# Mutating a nanobody against a putative isomerase

The starting design is a 119-residue nanobody directed at a putative isomerase from Acidobacteriaceae.

Target sequence: MTNLEALHVYRRYVETWKPISDAQRKSILSEVFDENVEYLVPEYVGGTSAAIEDMERFQKQYPGAHFDIENVSTHHAVALFKWVLILPEGKVTVKGHDCIRFSPAGKIESLLTFGPASPKS

Starting nanobody: QVKLEESGGGLVQAGRSLRLSCAASEHFSGAFLVGWFRQAPGKERESVAVIDLRDDETSYADSVKGRFTISRDNAKKTLYLQMNSLKPEDTAVYYCAAFYFGGGWTASWGQGTQVTVSS

In silico complex, binder last:
Amino acid sequence: MTNLEALHVYRRYVETWKPISDAQRKSILSEVFDENVEYLVPEYVGGTSAAIEDMERFQKQYPGAHFDIENVSTHHAVALFKWVLILPEGKVTVKGHDCIRFSPAGKIESLLTFGPASPKS
Amino acid sequence: QVKLEESGGGLVQAGRSLRLSCAASEHFSGAFLVGWFRQAPGKERESVAVIDLRDDETSYADSVKGRFTISRDNAKKTLYLQMNSLKPEDTAVYYCAAFYFGGGWTASWGQGTQVTVSS
């Protein structure tokens, strides 16, 4: 798995966080998610439907915002992406990481989100 | 959830000033960003001015740079927007919001205060 191959799949996934139609979102996710994908983020555990709920909540709470990709690192069938949240006026805000394992077919079979970083207690 | 309540809106002539206040029910513990947003009829909500709570840096929409100033008083749990040299284009409902760390994309929005700028 090369950085370019992993980045291609992840860029398609990131598009699903934009305010696109339900049909477009589902179409992209069927292309990039394994049918048994494990979606693990701090407040959700599930598959494709859990990811869709998370994306829909994002668009309601952060109107006009999107994510960009700051870095990628790959080895074997695993990639670590550094993402950034960007406001409509272009302000870069919080950053986090997605750890992704790819299936033999090159689809996302697990996606683990860390961050945004919490303040220390 | 923090509860936010805006005040200070009203009808004002172009060229005049208004100061908006946003009272919070509690400190912004866990928030990374606070700010003012606005929505004109038939338009999408847009950011106006924000404070990044990690470094206290402010950011402004190009349309308000030099005219608007965001500030806060932590002791009073209050966010302010000083709006000078108001233009009819500034007419909108103004909202304050706080954005929090973690998954689930938690945000708190105020109810909004109307600002109307007449020519």
């Amino acid at each position: 798995m090369t950085n370019l191959e992993a980045l291609h799949v992840y860029r398609r996934y990131v598009e699903t966080w934009k305010p696109i139609s339900d049909a477009q979102r589902k179409s992209i996710l069927s292309e990039v998610f394994d049918e048994n994908v494990e979606y693990l983020v701090p407040e959700y555990v599930g598959g494709t439907s859990a990811a869709i709920e998370d994306m829909e909540r994002f668009q309601k709470q952060y109107p006009g915002a999107h994510f960009d990709i700051e870095n990628v690192s790959t080895h074997h069938a695993v990639a670590l992406f550094k993402w950034v949240l960007i406001l409509p006026e272009g302000k870069v805000t919080v950053k986090g990481h997605d750890c992704i394992r790819f299936s033999p077919a090159g689809k996302i079979e697990s996606l683990l989100t860390f961050g945004p970083a919490s303040p220390k207690s | 959830q923090v509860k936010l309540e805006e005040s200070g809106g009203g009808l004002v002539q172009a060229g005049r000033s208004l100061r908006l206040s946003c009272a919070a029910s509690e400190h912004f513990s866990g928030a990374f960003l606070v700010g003012w947003f606005r929505q004109a009829p038939g338009k999408e909500r847009e950011s106006v001015a924000v404070i990044d709570l990690r470094d206290d840096e402010t950011s402004y929409a190009d349309s308000v740079k030099g005219r608007f100033t965001i500030s806060r008083d932590n002791a009073k749990k209050t966010l302010y927007l000083q709006m000078n040299s108001l233009k009819p284009e500034d007419t909108a409902v103004y909202y304050c919001a706080a954005f929090y760390f973690g998954g689930g994309w938690t945000a708190s929005w105020g109810q909004g205060t109307q600002v109307t700028v007449s020519s």

Residues are numbered sequentially along each chain, without an antibody scheme. All structures and binding effects here are computed, not measured.

The nanobody's CDR3 places W105 among target W17, F58, Y62, F67 and W83, while F99 lies against target Y62 and F101 against target V94 and A117–P119. In CDR1, F32 also meets target Y62, and in CDR2, D52 forms a salt bridge with target K91. Each mutant is built on the best design so far, called the baseline, and compared with it.

## 1. L33M/R54T/A107S

Under L33M/R54T/A107S, the interface is predicted to weaken. In the baseline, L33 rests on target L87, R54 hydrogen-bonds to the target's T93 backbone, and A107 holds target Q61. Threonine may be too short to replace that arginine bond, but the mutant has no reliable pose to check.

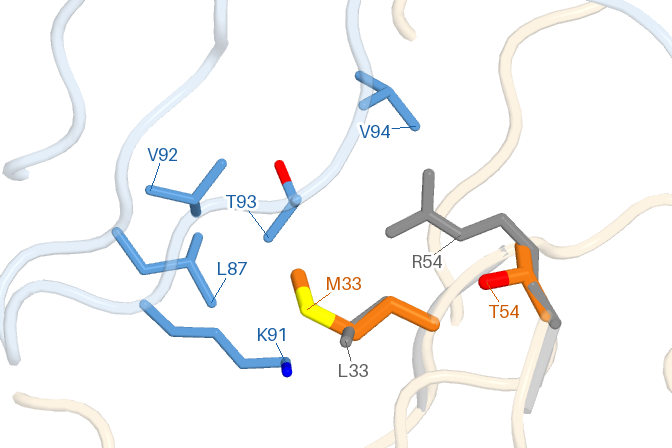
R54T and L33M overlaid on the earlier pose near target L87 and T93, with old side chains gray, new ones orange and target residues blue. Here and below, any dashes link polar atoms that lie close in one sampled model; the text goes by what most predictions agree on, which may be fewer bonds.

## 2. F99Q/G104Y/W105F

F99Q/G104Y/W105F gives a far looser predicted binder, with an uncertain placement. Phenylalanine would fill less of the target's aromatic pocket than W105 and cannot make its hydrogen bond to target D54. Glutamine also removes a ring from target Y62, and tyrosine may crowd the backbone contact with target R57.

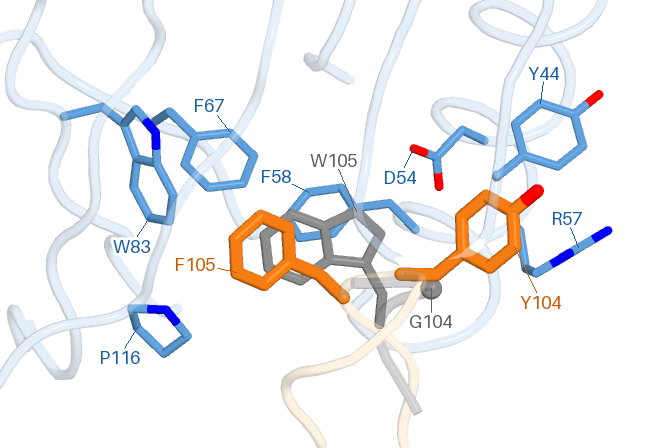
W105F and G104Y among target R57, F58, F67 and W83.

## 3. S29D/G102R/T106N

The binder bearing S29D/G102R/T106N is expected to engage the target far more tightly. R102 forms a salt bridge with target E43, and N106 hydrogen-bonds to target R57 and, through its backbone, Y62, where the old residues only grazed the surface. D29 makes no lasting contact.

The pose also shifts, bringing F101 onto target V41, P42, T113, G115 and P116. The new polar bonds probably help, though their effects cannot be separated. This mutant becomes the baseline.

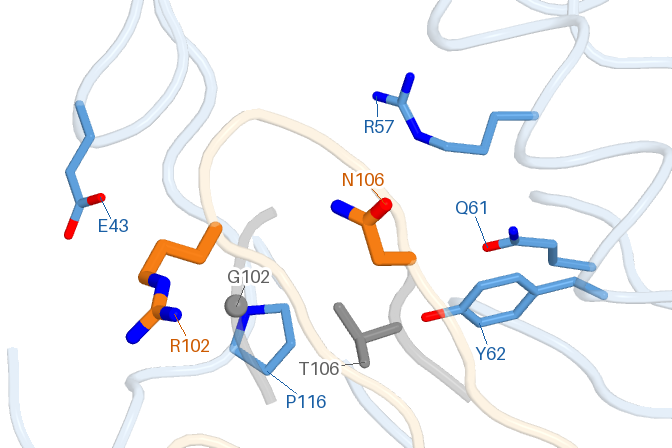
T106N and G102R beside target E43, R57 and Y62.

## 4. G30P/F101I/N106R

For G30P/F101I/N106R, the computed result is a loss in binding. I101 keeps target P42 and T113 but misses the rest of the patch that phenylalanine covers. R106 replaces a hydrogen bond to target R57 with a close approach of positive charges, which is probably unfavorable. P30 has no stable contact.

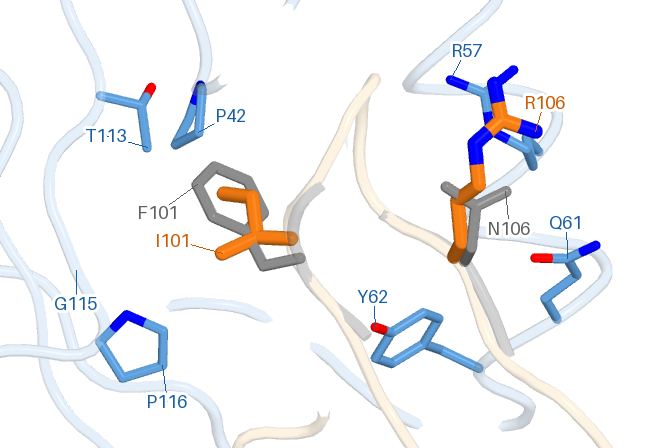
F101I and N106R near target P42, R57 and T113.

## 5. F32Y/F101S/R102K

With F32Y/F101S/R102K, the modelled interface becomes much weaker, and no dependable pose emerges. Lysine keeps the charge, but serine removes the ring of F101. Tyrosine adds a hydroxyl where F32 nestles among target Y62, L85, V94 and P116, a largely nonpolar site that may not welcome it.

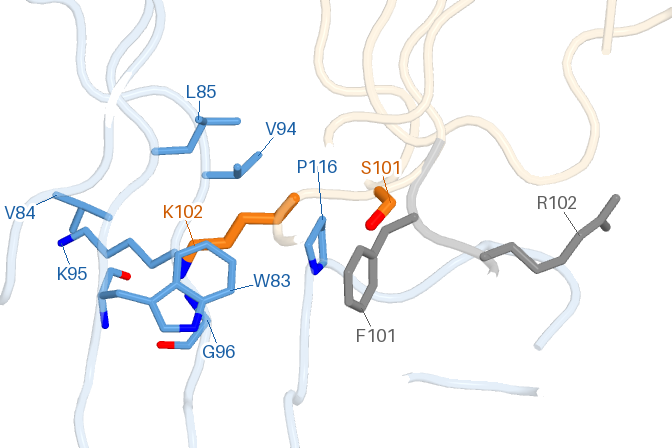
R102K and F101S overlaid on the earlier pose, with target W83, V94 and P116.

## 6. L33S/D52E/S59G

L33S/D52E/S59G makes a much looser binder in the prediction. All three positions contact the target only lightly in the baseline, and E52 actually gains target V92. Elsewhere, R54 leaves target P116 and R102 loses its salt bridge, so the harm may be indirect, through altered loop support.

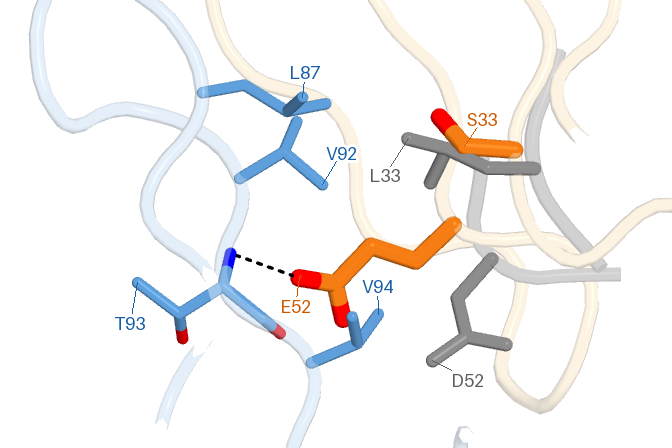
D52E and L33S near target L87 and V92.

## 7. A31W/F101L/A107L

The nanobody carrying A31W/F101L/A107L is predicted to hold on far less tightly and cannot be placed reliably. Leucine lacks the flat face of F101. The other mutations add bulk where small alanines sit, A31 near target P119 and A107 against target Q61 and Y62.

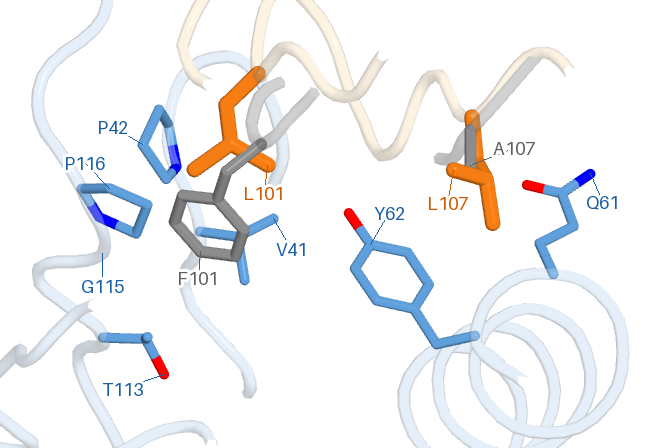
F101L and A107L overlaid on the earlier pose, near target P42, Q61 and Y62.

## 8. F32V/Y100N/G103D

F32V/Y100N/G103D brings a large predicted loss and an unresolved pose. Valine shrinks the nonpolar contact at position 32, and asparagine replaces a residue whose backbone bonds to target Y62. G103 makes backbone hydrogen bonds to target P42 and R57, a close fit that may leave no room for aspartate.

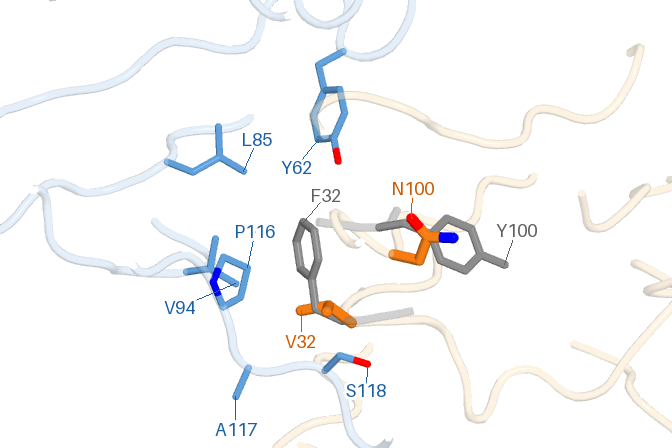
F32V and Y100N overlaid on the earlier pose, with target Y62, L85 and V94.

## 9. G30N/F101L/A107L

Under G30N/F101L/A107L, computed binding weakens. The nanobody docks differently, with L101 on target H75 and V78, L107 on target L112 and F114, and N30 free. Mutant 7 shares both leucines, which suggests that this pair suits the original site poorly.

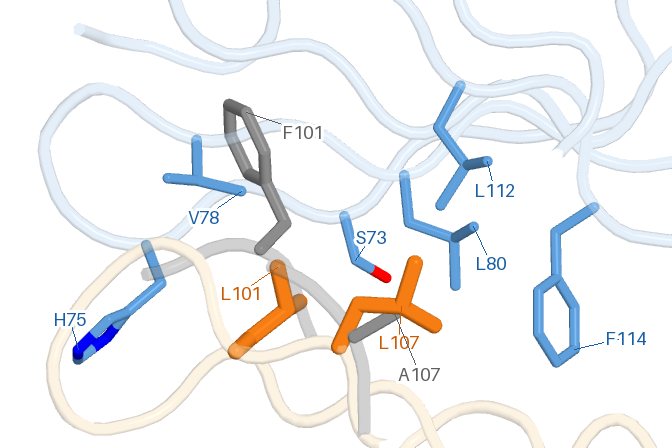
F101L and A107L near target H75, V78, L112 and F114, with the old binder overlaid on the new pose.

## 10. D29E/F32Y/F99I

D29E/F32Y/F99I yields a far looser modelled binder. The pose again differs: Y32 meets target L80, I99 meets target L112 and F114, and E29 stays unengaged. Both original phenylalanines lean on target Y62, so changing them together may undo that anchor.

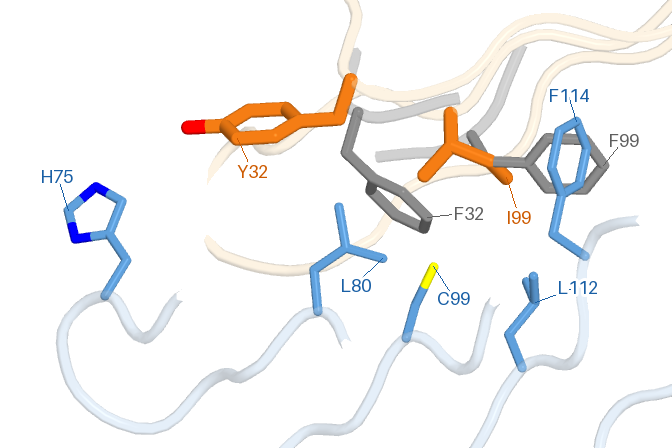
F32Y and F99I near target L80, L112 and F114, with the old binder overlaid on the new pose.

## 11. F28L/G30S/R54S

The binder bearing F28L/G30S/R54S is predicted to grip more tightly. S30 makes a backbone hydrogen bond to target S118, which glycine only brushed, and D29 now pairs its backbone with target K120. S54 keeps target A117 while giving up V94 and P116, and L28 makes no regular contact.

Losing the bulky arginine may let CDR1 settle against the target's C-terminal loop, though no mutation is tested alone. This is the new baseline.

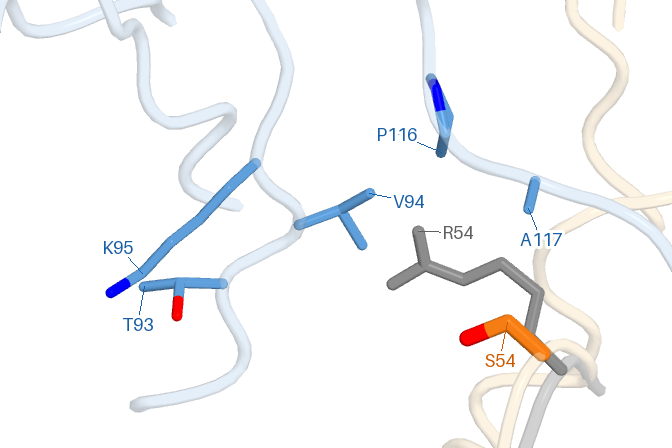
R54S beside target V94, P116 and A117.

## 12. S54D/F99I/Y100F

For S54D/F99I/Y100F, the prediction is a steep loss, without a trustworthy pose. Aspartate puts a charge beside target A117, and isoleucine takes a ring away from target Y62. Phenylalanine could in principle keep the backbone bond of Y100, so the other two changes are likelier causes.

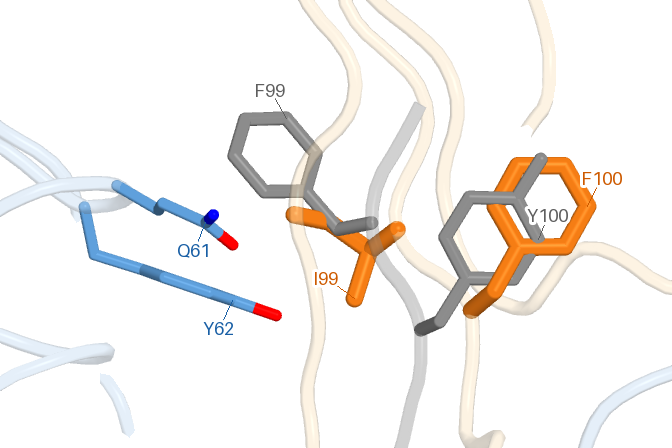
F99I and Y100F overlaid on the earlier pose, beside target Q61 and Y62.

## 13. S30N/F99A/Y100R

With S30N/F99A/Y100R, the interface is expected to weaken greatly, and the docking is uncertain. Alanine would leave a gap where F99 meets target Y62. Positions 30 and 100 bond to the target through their backbones, so any effect there may come from loop shape.

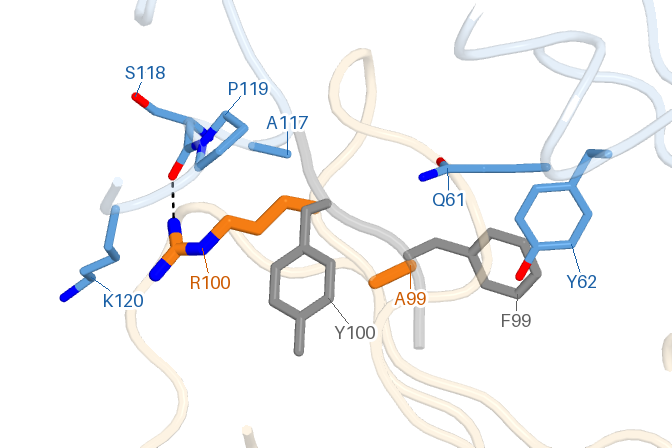
Y100R and F99A with target Q61, Y62 and A117–K120.

## 14. S30G/L53T/R102S

S30G/L53T/R102S produces a looser predicted binder. G30 loses the bond to target S118, and T53 only skims target P119, where leucine sits firmly. S102 gains a hydrogen bond to target E43, which R102 hardly reaches in this baseline. That apparently does not repay the poorer hold on the target's C-terminal loop.

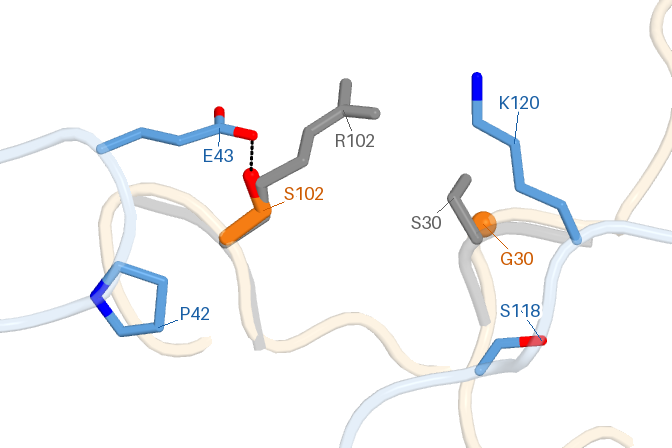
R102S and S30G near target E43 and S118.

## 15. L33T/Y100Q/N106D

The nanobody with L33T/Y100Q/N106D binds far less tightly in the model and finds no clear pose. Aspartate might seem a good partner for target R57, but the other mutations obscure its effect. Threonine offers less to target V94 than L33 does, and losing the Y100 ring may unsettle CDR3.

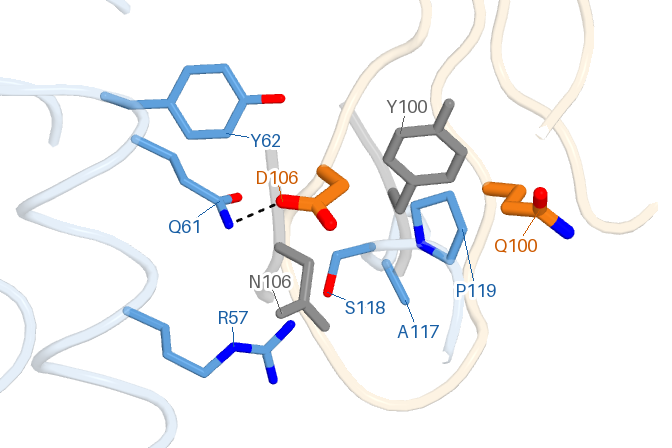
N106D and Y100Q near target R57, Q61 and Y62.

## 16. F32I/Y100N/F101S

F32I/Y100N/F101S leads to a large computed loss, with no settled placement. Three aromatic rings go at once, including those of F32 and F101, which flank target P116. The smaller replacements probably cannot cover the same nonpolar surface.

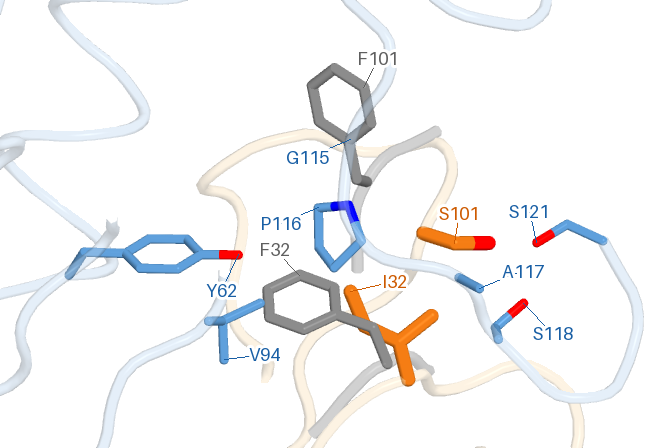
F32I and F101S overlaid on the earlier pose, near target Y62, V94 and P116.

## 17. D29N/F99L/Y100V

Under D29N/F99L/Y100V, predicted binding becomes much weaker and the pose is doubtful. Asparagine removes a negative charge near target K120. Leucine and valine are hydrophobic, but their branched shapes may substitute poorly for rings around target Y62.

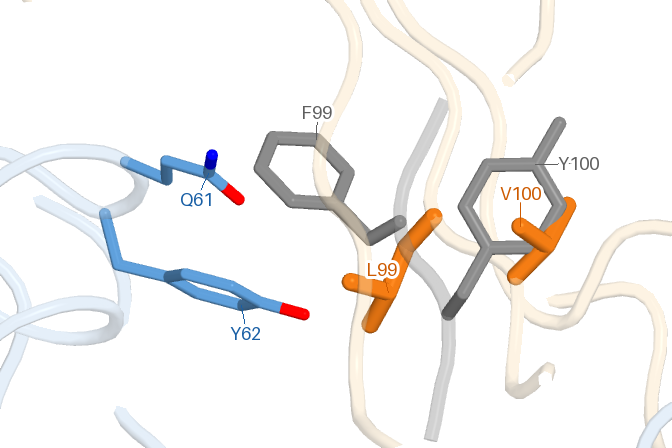
F99L and Y100V overlaid on the earlier pose, beside target Q61 and Y62.

## 18. L53Y/F99M/G104R

L53Y/F99M/G104R is expected to be a far looser binder. Y53 and M99 keep their contacts with target P119 and Y62. R104 gains a salt bridge with target D54 but also sits near the like charge of target R57. D29, S47 and S54 all lose interactions, suggesting that the added bulk disturbs the wider fit.

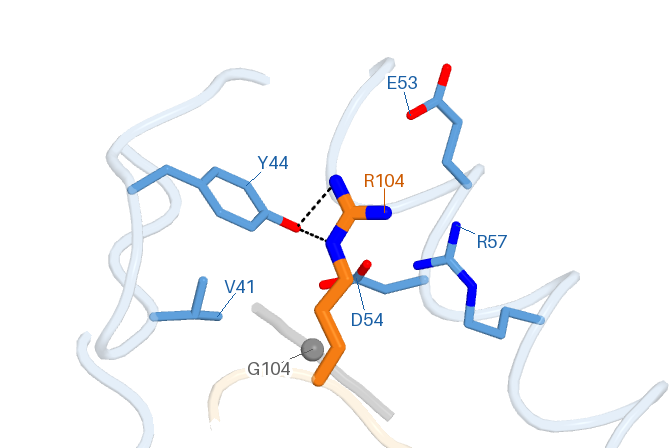
G104R among target Y44, D54 and R57.

## 19. L53V/S54E/R102K

The binder bearing L53V/S54E/R102K engages less tightly in the prediction. E54 and K102 form salt bridges with target K120 and E43. However, V53 slips off target P119, and D29 and S30 lose their backbone bonds. Exposed salt bridges compete with water and may be worth less than the fit they replace.

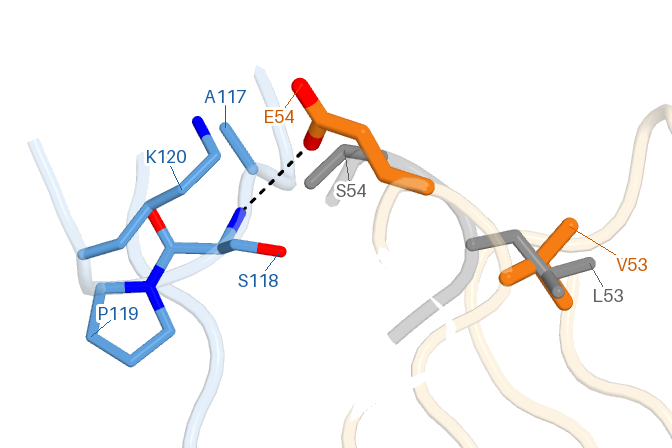
S54E and L53V beside target A117–K120.

## What this target wants from a binder

The best design is mutant 11, which carries F28L/S29D/G30S/R54S/G102R/T106N. It is predicted to bind far better than the start, with a confidently modelled interface.

Final nanobody: QVKLEESGGGLVQAGRSLRLSCAASEHLDSAFLVGWFRQAPGKERESVAVIDLSDDETSYADSVKGRFTISRDNAKKTLYLQMNSLKPEDTAVYYCAAFYFRGGWNASWGQGTQVTVSS

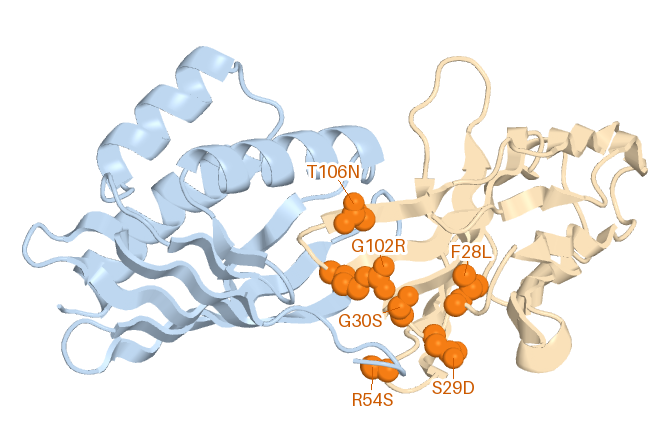
The whole final complex, with the target pale blue, the binder pale orange and side chains that differ from the start as orange spheres.

The predictions favor an aromatic core. W105 fills the pocket around target W17, F58, F67 and W83, F101 covers the patch from target P42 to P116, and F32 and F99 lean on target Y62. Every mutant that replaces one of these fares worse, although always alongside other mutations.

Around that core, they favor glycines at 103 and 104, tyrosine at 100, asparagine at 106 facing target R57, and a small alanine at 107 against target Q61. The target's C-terminal loop is best held by the backbones of D29 and S30, with L53 on target P119 and a small serine at 54. Arginine at 102 lies near target E43, but its salt bridge does not persist.

The changes to avoid, on these predictions, are shrinking the aromatics, adding bulk to the tight parts of CDR3, placing positive charge beside target R57, and trading packing or backbone bonds for surface salt bridges.